A nanobody against a bacterial SH3 domain protein

A glutamate, sitting beside a tyrosine in one of the target's loops, faced both CDR1 and CDR3 of the starting nanobody. Nearby lay a stretch of strands and a loop carrying a methionine. The target was a bacterial SH3 domain protein from Rhodobacterales, possibly just one domain of it. Every structure and binding outcome here came from prediction, and none was measured.

Target sequence: MLRLALALILACGGAAAQDAFPHLHDVTGVAANDVLNVRAGPGPGHPVIGELAHDARAVEVVRVEGGWGQVNVYEQAGWASMRFLAPRVDGDIGNVGRLVCGGTEPFWGIDARPGQVATVKTPMNYDPGETYSVGLLQRVYNPLQKWLLQGSDGPRTLSMVVARTYCDNGMSDNEYGFDATLIVTGPEGYVFSGCCRLRD

Starting nanobody: QVKLEESGGGLVQAGGSLRLSCAASGRSISDYTVGWFRQTPGKERELVAAIFWRSGRTHYADSVKGRFTISRDNAKSTVYLQMNSLKPEDTAVYYCAAKQDSPFFDYWGPGTQVTVSS

Structure prediction before any mutation:
């Protein structure tokens, strides 16, 4: 009886995945002539380091601490009150309209619109970069913490595995809750690692 | 939109030094990550150094570590690249670039030529 109750509590810990972060939010409940403050720490006593417009949309909340959501503004992480952040229905990575990832060793970036197009920029081709037709993000079966993006530009195949886990690329004051491994096969192919943010 | 302009390029002998400047206008540079790139004819641009403005953290390509230093002056909205112990293979057009909330450096200067003679 007591040991089965402990097992049910652990199973209920899996149900807390409805609080899965990162997740896109919209700013709500802020007057049109005001802003949502972004602070250096989780709490009203921390100094303001940035702001979000009263009508800002698709703000990624990386994680939550004590009613405060970690957000990235002006190339650094800060904290905003969750009272003014409403989760988007399409705000989870499984439904997201846009995913942006990058790394610094080497310096690379990807701007992906799942089911449409992705642009990759690398040290070897930063301008104009590489353009791929890409599919939807595919869920990786159990445990559900990874997604696969696949695409092609004709001669090259793109595959990117994105995992929900803390990610530090060492070269940004942003905070990331997704890592990525980007694999390009074909002519001048490569394998890169980095971190991702959700966008719309 | 931020506008960037490089200066300080020129001809220098191997073993010499140059300092490049990247002046920003139109917007405050303080909310950007700034990088120096270089390109030789027939090759892609490569990242040389970057500075993450608010933290002041820096990144360098392996080929320039210990020789080049990126720095900033907040009051002048200017980023510098101090290049010491220059080698002929450092000959390139050097570009200043900036990004804000993007995986890409979207804002570029016109470039400045650096030529290192042996």
């Amino acid at each position: 009886m007591l040991r089965l109750a402990l097992a049910l509590i652990l199973a209920c810990g899996g149900a807390a995945a409805q609080d899965a972060f990162p997740h896109l939010h919209d700013v709500t409940g802020v007057a049109a002539n005001d802003v949502l403050n972004v602070r250096a720490g989780p709490g009203p006593g921390h100094p303001v380091i940035g702001e979000l417009a009263h009508d800002a949309r698709a703000v990624e909340v990386v994680r939550v601490e004590g009613g405060w959501g970690q957000v990235n503004v002006y190339e650094q992480a800060g904290w905003a009150s969750m009272r003014f952040l409403a989760p988007r229905v399409d705000g989870d990575i499984g439904n997201v309209g846009r995913l942006v990832c990058g790394g610094t060793e080497p310096f690379w970036g990807i701007d992906a619109r799942p089911g449409q197009v992705a642009t990759v920029k690398t040290p070897m081709n930063y301008d104009p970069g590489e353009t791929y037709s890409v599919g939807l993000l595919q869920r990786v079966y159990n445990p559900l913490q990874k997604w696969l993006l696949q695409g092609s530009d004709g001669p090259r195949t793109l595959s990117m595995v994105v995992a929900r886990t803390y990610c530090d690329n060492g070269m940004s004051d942003n905070e990331y809750g997704f890592d990525a491994t980007l694999i390009v096969t074909g002519p001048e192919g490569y394998v890169f690692s980095g971190c991702c943010r959700l966008r719309d | 939109q931020v506008k960037l302009e490089e200066s300080g390029g020129g001809l220098v002998q191997a073993g010499g030094s140059l300092r490049l400047s990247c002046a920003a206008s139109g917007r405050s540079i303080s909310d950007y990550t700034v990088g120096w790139f270089r390109q030789t004819p027939g090759k892609e641009r490569e990242l040389v150094a970057a500075i993450f403005w608010r933290s002041g953290r820096t990144h360098y390509a392996d080929s320039v570590k210990g020789r080049f230093t990126i720095s900033r002056d907040n009051a002048k909205s200017t980023v510098y690249l101090q290049m010491n112990s220059l080698k002929p293979e450092d000959t390139a057009v050097y570009y200043c670039a900036a990004k804000q909330d993007s995986p890409f450096f979207d804002y570029w200067g016109p470039g400045t030529q650096v030529t290192v003679s042996s």

Residues are numbered sequentially along each chain, not by an antibody scheme. Each variant was built on, and compared with, the best design so far, called the template. All replacements were in the binder.

1. F104N replaced the CDR3 phenylalanine that lay against the target's strand residues Gly109, Ile110, Asp111, Thr119 and Lys121. Predicted affinity was lower. The asparagine held no steady contact, probably because it was too short to reach across that surface.

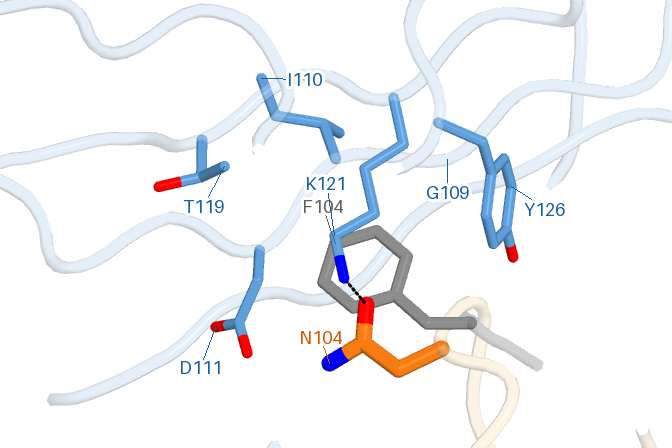
F104N beside target Gly109, Ile110, Asp111, Thr119 and Lys121, with the old side chain gray, the new one orange and the target's residues blue. In every panel, a dashed line is a polar contact in that particular model; the text counts only contacts that most of the models share.

2. S55H changed a CDR2 serine whose backbone hydrogen-bonded to target Asp173. Predicted affinity stayed about level, and the template was kept. Histidine bonded to the same aspartate through its side chain, apparently an even trade.

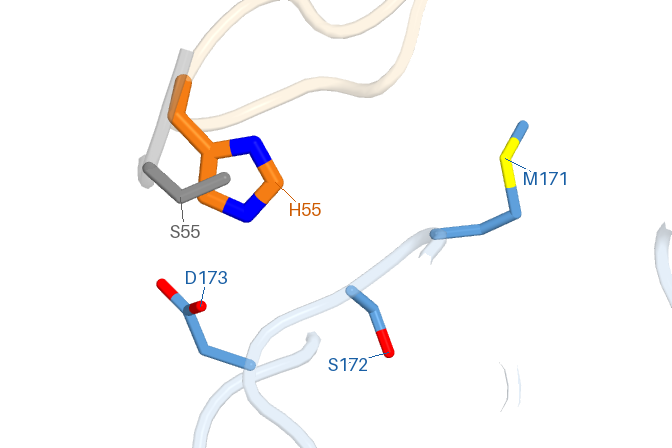
S55H near target Met171, Ser172 and Asp173.

3. D101T and F104Y came together in CDR3. Binder Asp101 had hydrogen-bonded to target Glu75 and Arg199, despite sharing the glutamate's charge, while Phe104 covered the strands. The pair was predicted to destabilize the complex. Threonine bonded to target Arg197 instead, and tyrosine kept most of the packing while bonding to the backbone of target Asp111 and Thr119. The new bonds may not have repaid those lost, though neither replacement could be blamed alone.

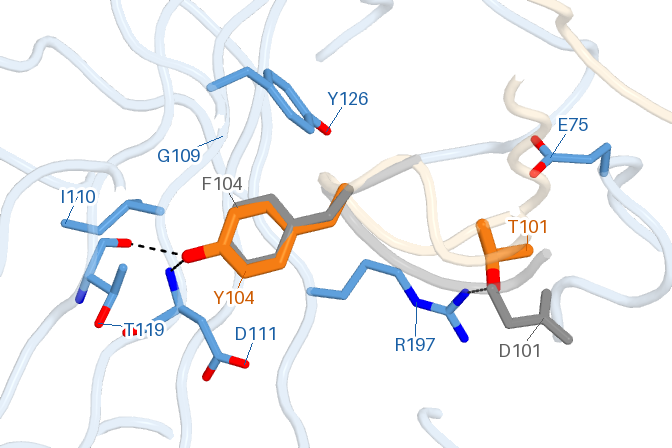
D101T and F104Y among target Glu75, Gly109, Asp111, Thr119 and Arg197.

4. D31E lengthened a CDR1 aspartate that rested on target Tyr74. The predicted stability of the complex hardly moved, so the template stood. Glutamate made no lasting contact, but binder Trp53 now touched Tyr74 and perhaps compensated.

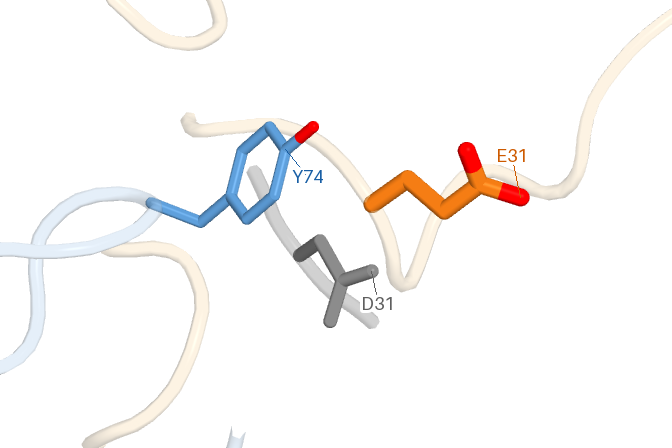
D31E next to target Tyr74.

5. R57L was paired with F105Y. In CDR2, Arg57 had hydrogen-bonded to the backbone of target Gly170; in CDR3, Phe105 had packed against target Phe107 and Tyr126, with a backbone bond to the latter. This variant had lower predicted affinity. Leucine settled against target Met171 and tyrosine reproduced the phenylalanine's contacts, leaving no obvious cause.

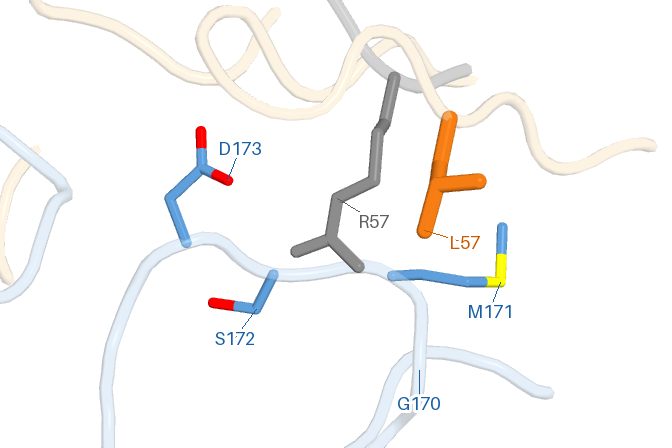
R57L along the target loop from Gly170 to Asp173.

6. T33K and S102K introduced lysines at a CDR1 threonine that hydrogen-bonded to target Glu75 and a CDR3 serine that only grazed it. Predicted affinity fell sharply. No reliable binding pose emerged, so any explanation was tentative. Binder Lys99 already paired with Glu75, and more long, positive side chains may have crowded it.

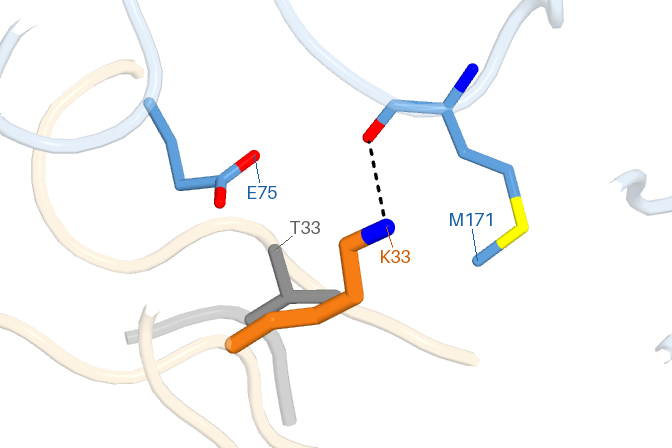
T33K near target Glu75 and Met171.

7. D101A and F105I altered the aspartate bonded to target Glu75 and Arg199 and the ring lying on target Phe107 and Tyr126. Together they were predicted to destabilize the complex severely. Isoleucine kept the same partners, whereas alanine merely brushed Glu75, Arg197 and Arg199. Losing those hydrogen bonds was a plausible cause, although binder Leu47 also lost its contact with Phe107.

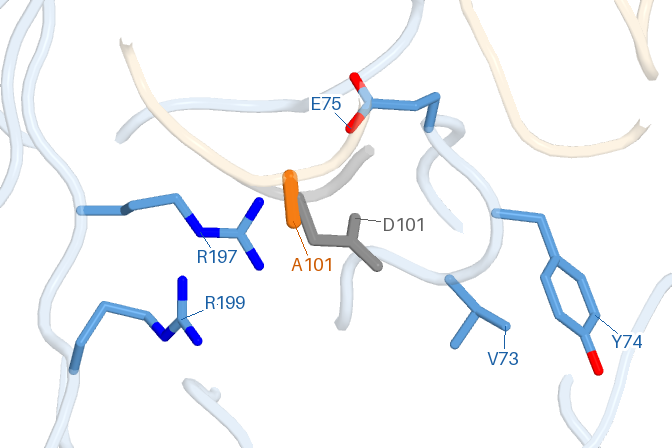
D101A facing target Glu75, Arg197 and Arg199.

8. R57L, on its own, removed the arginine that bonded to target Gly170. Predicted affinity was essentially unchanged, and the arginine was retained. Leucine again met target Met171, so nonpolar packing seemed able to stand in for the bond. By inference, the loss in variant 5 came from the added hydroxyl of F105Y or from the combination.

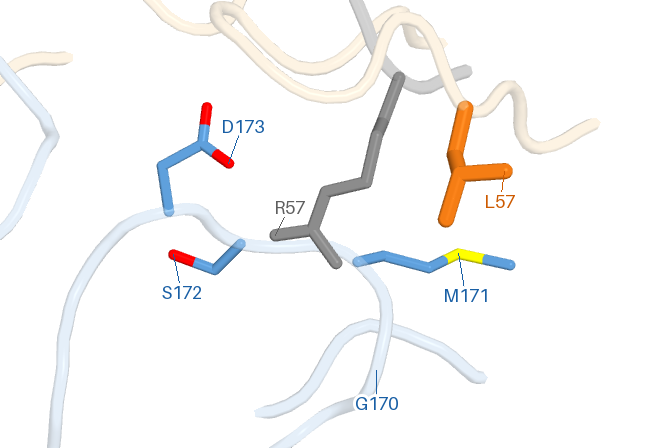
R57L beside target Gly170, Met171, Ser172 and Asp173.

9. R57F and D101G changed that same arginine and the aspartate bonded to target Glu75 and Arg199. The complex was predicted to be less stable. Phenylalanine found no steady partner, while the glycine backbone bonded to target Glu75 and Arg197. A looser CDR3 or the lost bond to Gly170 could have contributed.

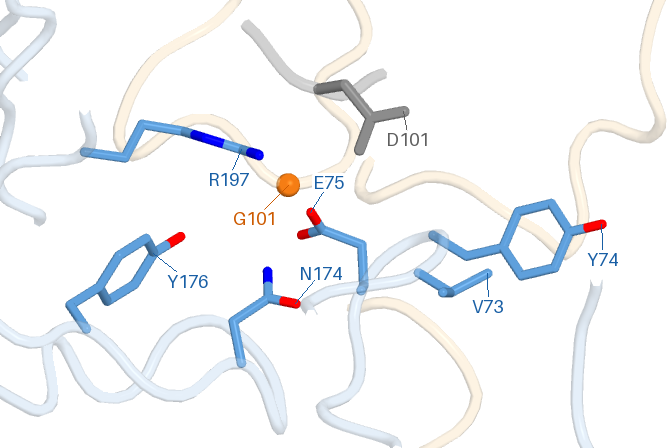
D101G near target Tyr74, Glu75 and Arg197.

10. Y32N replaced a CDR1 tyrosine that scarcely reached target Glu75, and R54Y a CDR2 arginine that leaned on target Gln76. Predicted affinity dropped. Asparagine had no consistent contact, and the new tyrosine touched Gln76 and Asp173 of the target. Removing a positive charge near acidic residues may have hurt, as may losing a ring that supported CDR1.

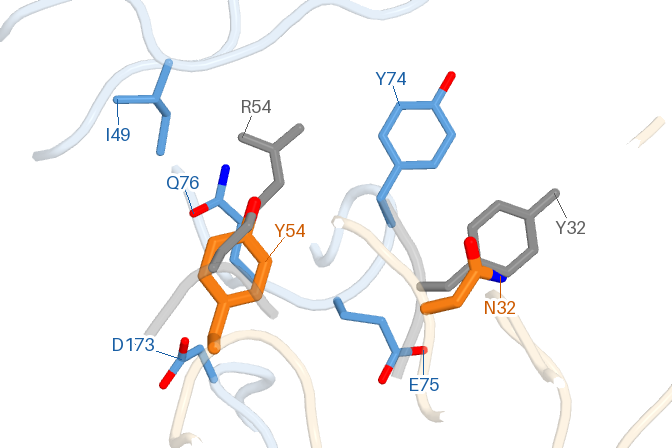
Y32N and R54Y around target Tyr74, Glu75, Gln76 and Asp173.

11. Q100R and F105N changed a CDR3 glutamine at the fringe of target Tyr74 and Glu75, and the phenylalanine against target Phe107 and Tyr126. Predicted affinity was much lower. The variant could not be placed with confidence. A small amide would be a poor match for those aromatic rings, but the arginine's share remained unknown.

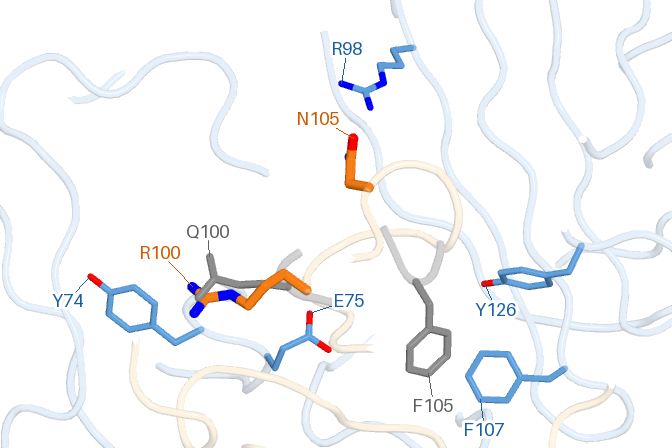
Q100R and F105N laid onto the template's pose, near target Tyr74, Glu75, Phe107 and Tyr126.

12. T33K was combined with F105I, altering the threonine bonded to target Glu75 and the ring on target Phe107 and Tyr126. A large destabilization was predicted, with no trustworthy pose. Each replacement had already appeared in a variant that fared badly, so both were suspects and neither was isolated.

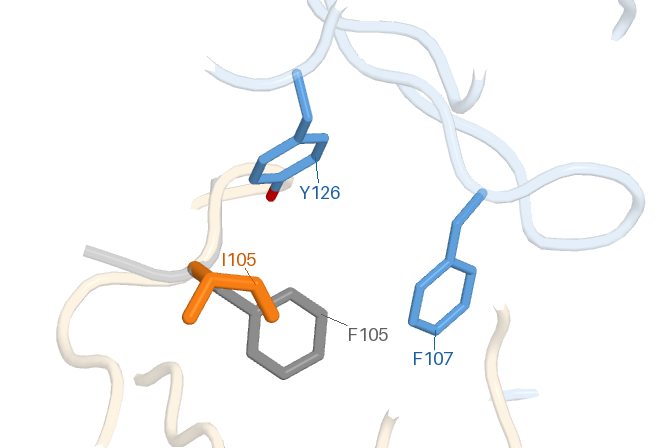
F105I beside target Phe107 and Tyr126.

13. F104Q put an amide in place of the ring covering the target's strands around Gly109 and Lys121. It was predicted to stabilize the complex and became the template. Glutamine packed on target Val100 and Gly109, and the pose shifted: framework Phe37 moved from target Tyr126 to Phe107, and framework Glu44 from target Asn125 to Pro123. Being longer than asparagine, glutamine may have kept a foothold while letting the binder settle differently.

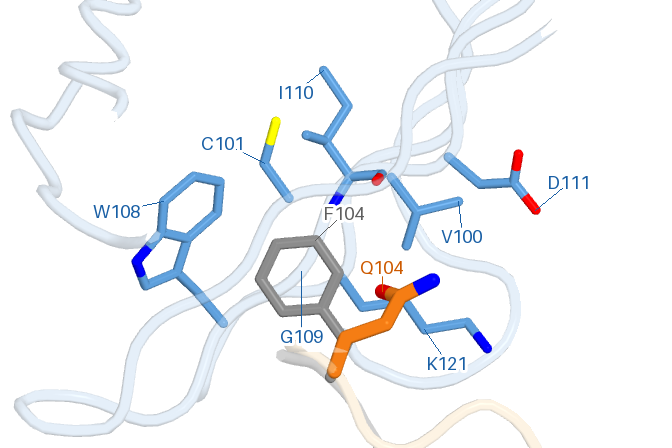
F104Q with the old binder laid onto the new pose, near target Val100, Gly109, Ile110 and Asp111.

14. R54M and Q104T replaced the arginine, now resting on target Tyr74, and the glutamine on target Val100 and Gly109. Predicted affinity was far below the new template's. Methionine still touched Tyr74, threonine reached only Gly109, and binder Thr33 lost its bond to target Glu75. The shorter side chain at 104 and the missing charge at 54 were both possible causes.

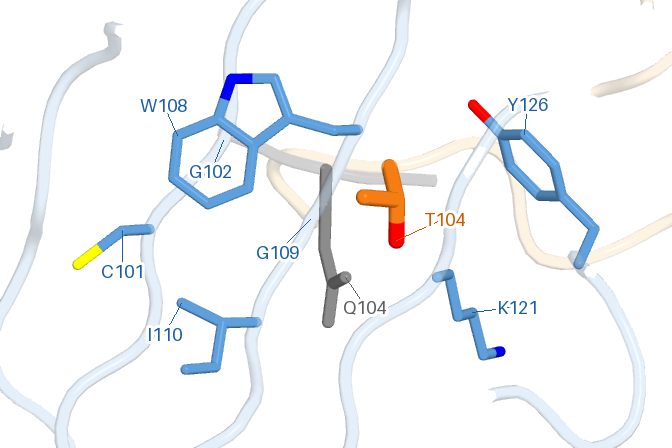
Q104T near target Gly109, Ile110 and Lys121.

15. F52M changed a CDR2 phenylalanine lying against target Met171, while Q104F exchanged the glutamine on target Val100 and Gly109 for the original ring. Predicted affinity was higher, and this variant became the template. Phe104 regained its broad strand contact, and Met52 extended along target Met171, Ser172 and Asp173. Binder Ala50 now touched Met171 too, and the side chain of binder Ser55 bonded to Asp173. Flexible methionine probably let CDR2 fit this loop more closely than a rigid ring had.

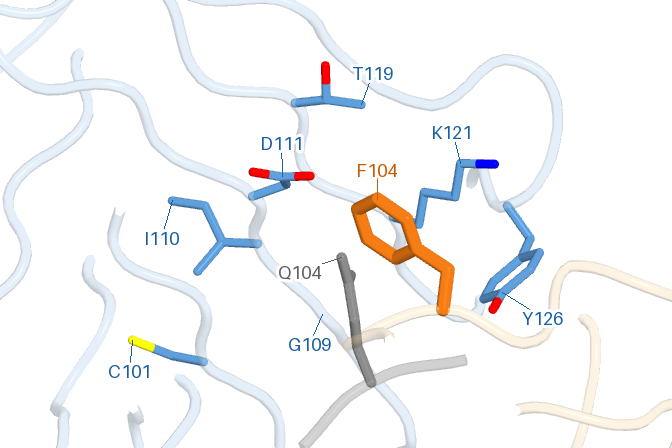
Q104F against target Gly109, Ile110, Asp111, Thr119 and Lys121.

16. K99I and P103Y replaced the CDR3 lysine that formed a salt bridge with target Glu75 and the proline against target Val100, Ile110 and Asp111. They were predicted to destabilize the complex greatly. The pose moved, and isoleucine only skimmed target Met171. Tyrosine made extensive contacts, including bonds to target Asn169, Tyr176 and Cys195, but binder Thr33 lost Glu75. The new contacts apparently could not make up for releasing that glutamate.

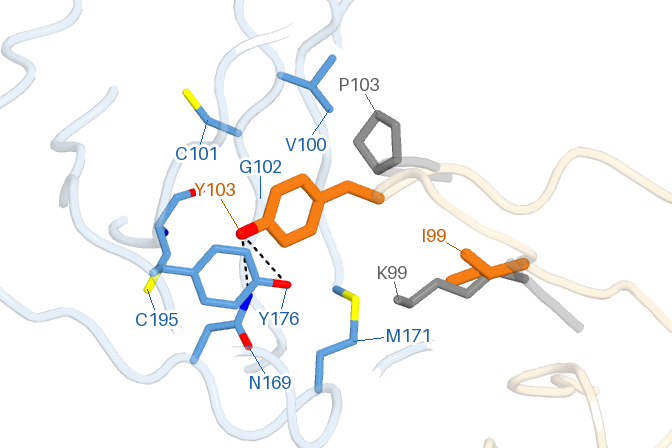
K99I and P103Y near target Val100, Asn169, Met171, Tyr176 and Cys195.

The best design was variant 15, with a confidently modelled interface and far higher predicted affinity than the start. Because position 104 had returned to phenylalanine, F52M was the only net replacement.

Final nanobody: QVKLEESGGGLVQAGGSLRLSCAASGRSISDYTVGWFRQTPGKERELVAAIMWRSGRTHYADSVKGRFTISRDNAKSTVYLQMNSLKPEDTAVYYCAAKQDSPFFDYWGPGTQVTVSS

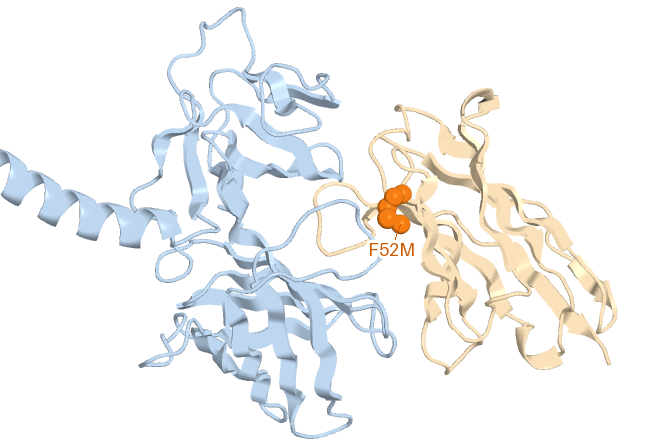
The final complex, with the target pale blue, the binder pale orange and the side chain that differs from the start as orange spheres.

Taken together, the predictions favored holding target Glu75 with a small hydrogen-bonding residue at binder position 33 and a lysine at 99. They favored aspartate at 101, whose backbone bonded to Glu75 and Arg199 and whose side chain ultimately paired with target Arg197. The target's Met171 loop suited a flexible, nonpolar methionine at 52, with some freedom at 55 and 57 in the starting design. The strands suited proline at 103 and a side chain with reach at 104: phenylalanine in the best design, though glutamine had outdone it alongside Phe52. Phenylalanine remained the choice at 105, near target Tyr126, with framework Phe37, Leu47 and Trp108 covering target Phe107 and Tyr126.

The predictions disfavored asparagine at 104. With less certainty, since these came in pairs, they also argued against threonine there, extra positive charge crowded around Glu75, and giving up binder Arg54, Lys99, Asp101 or Phe105.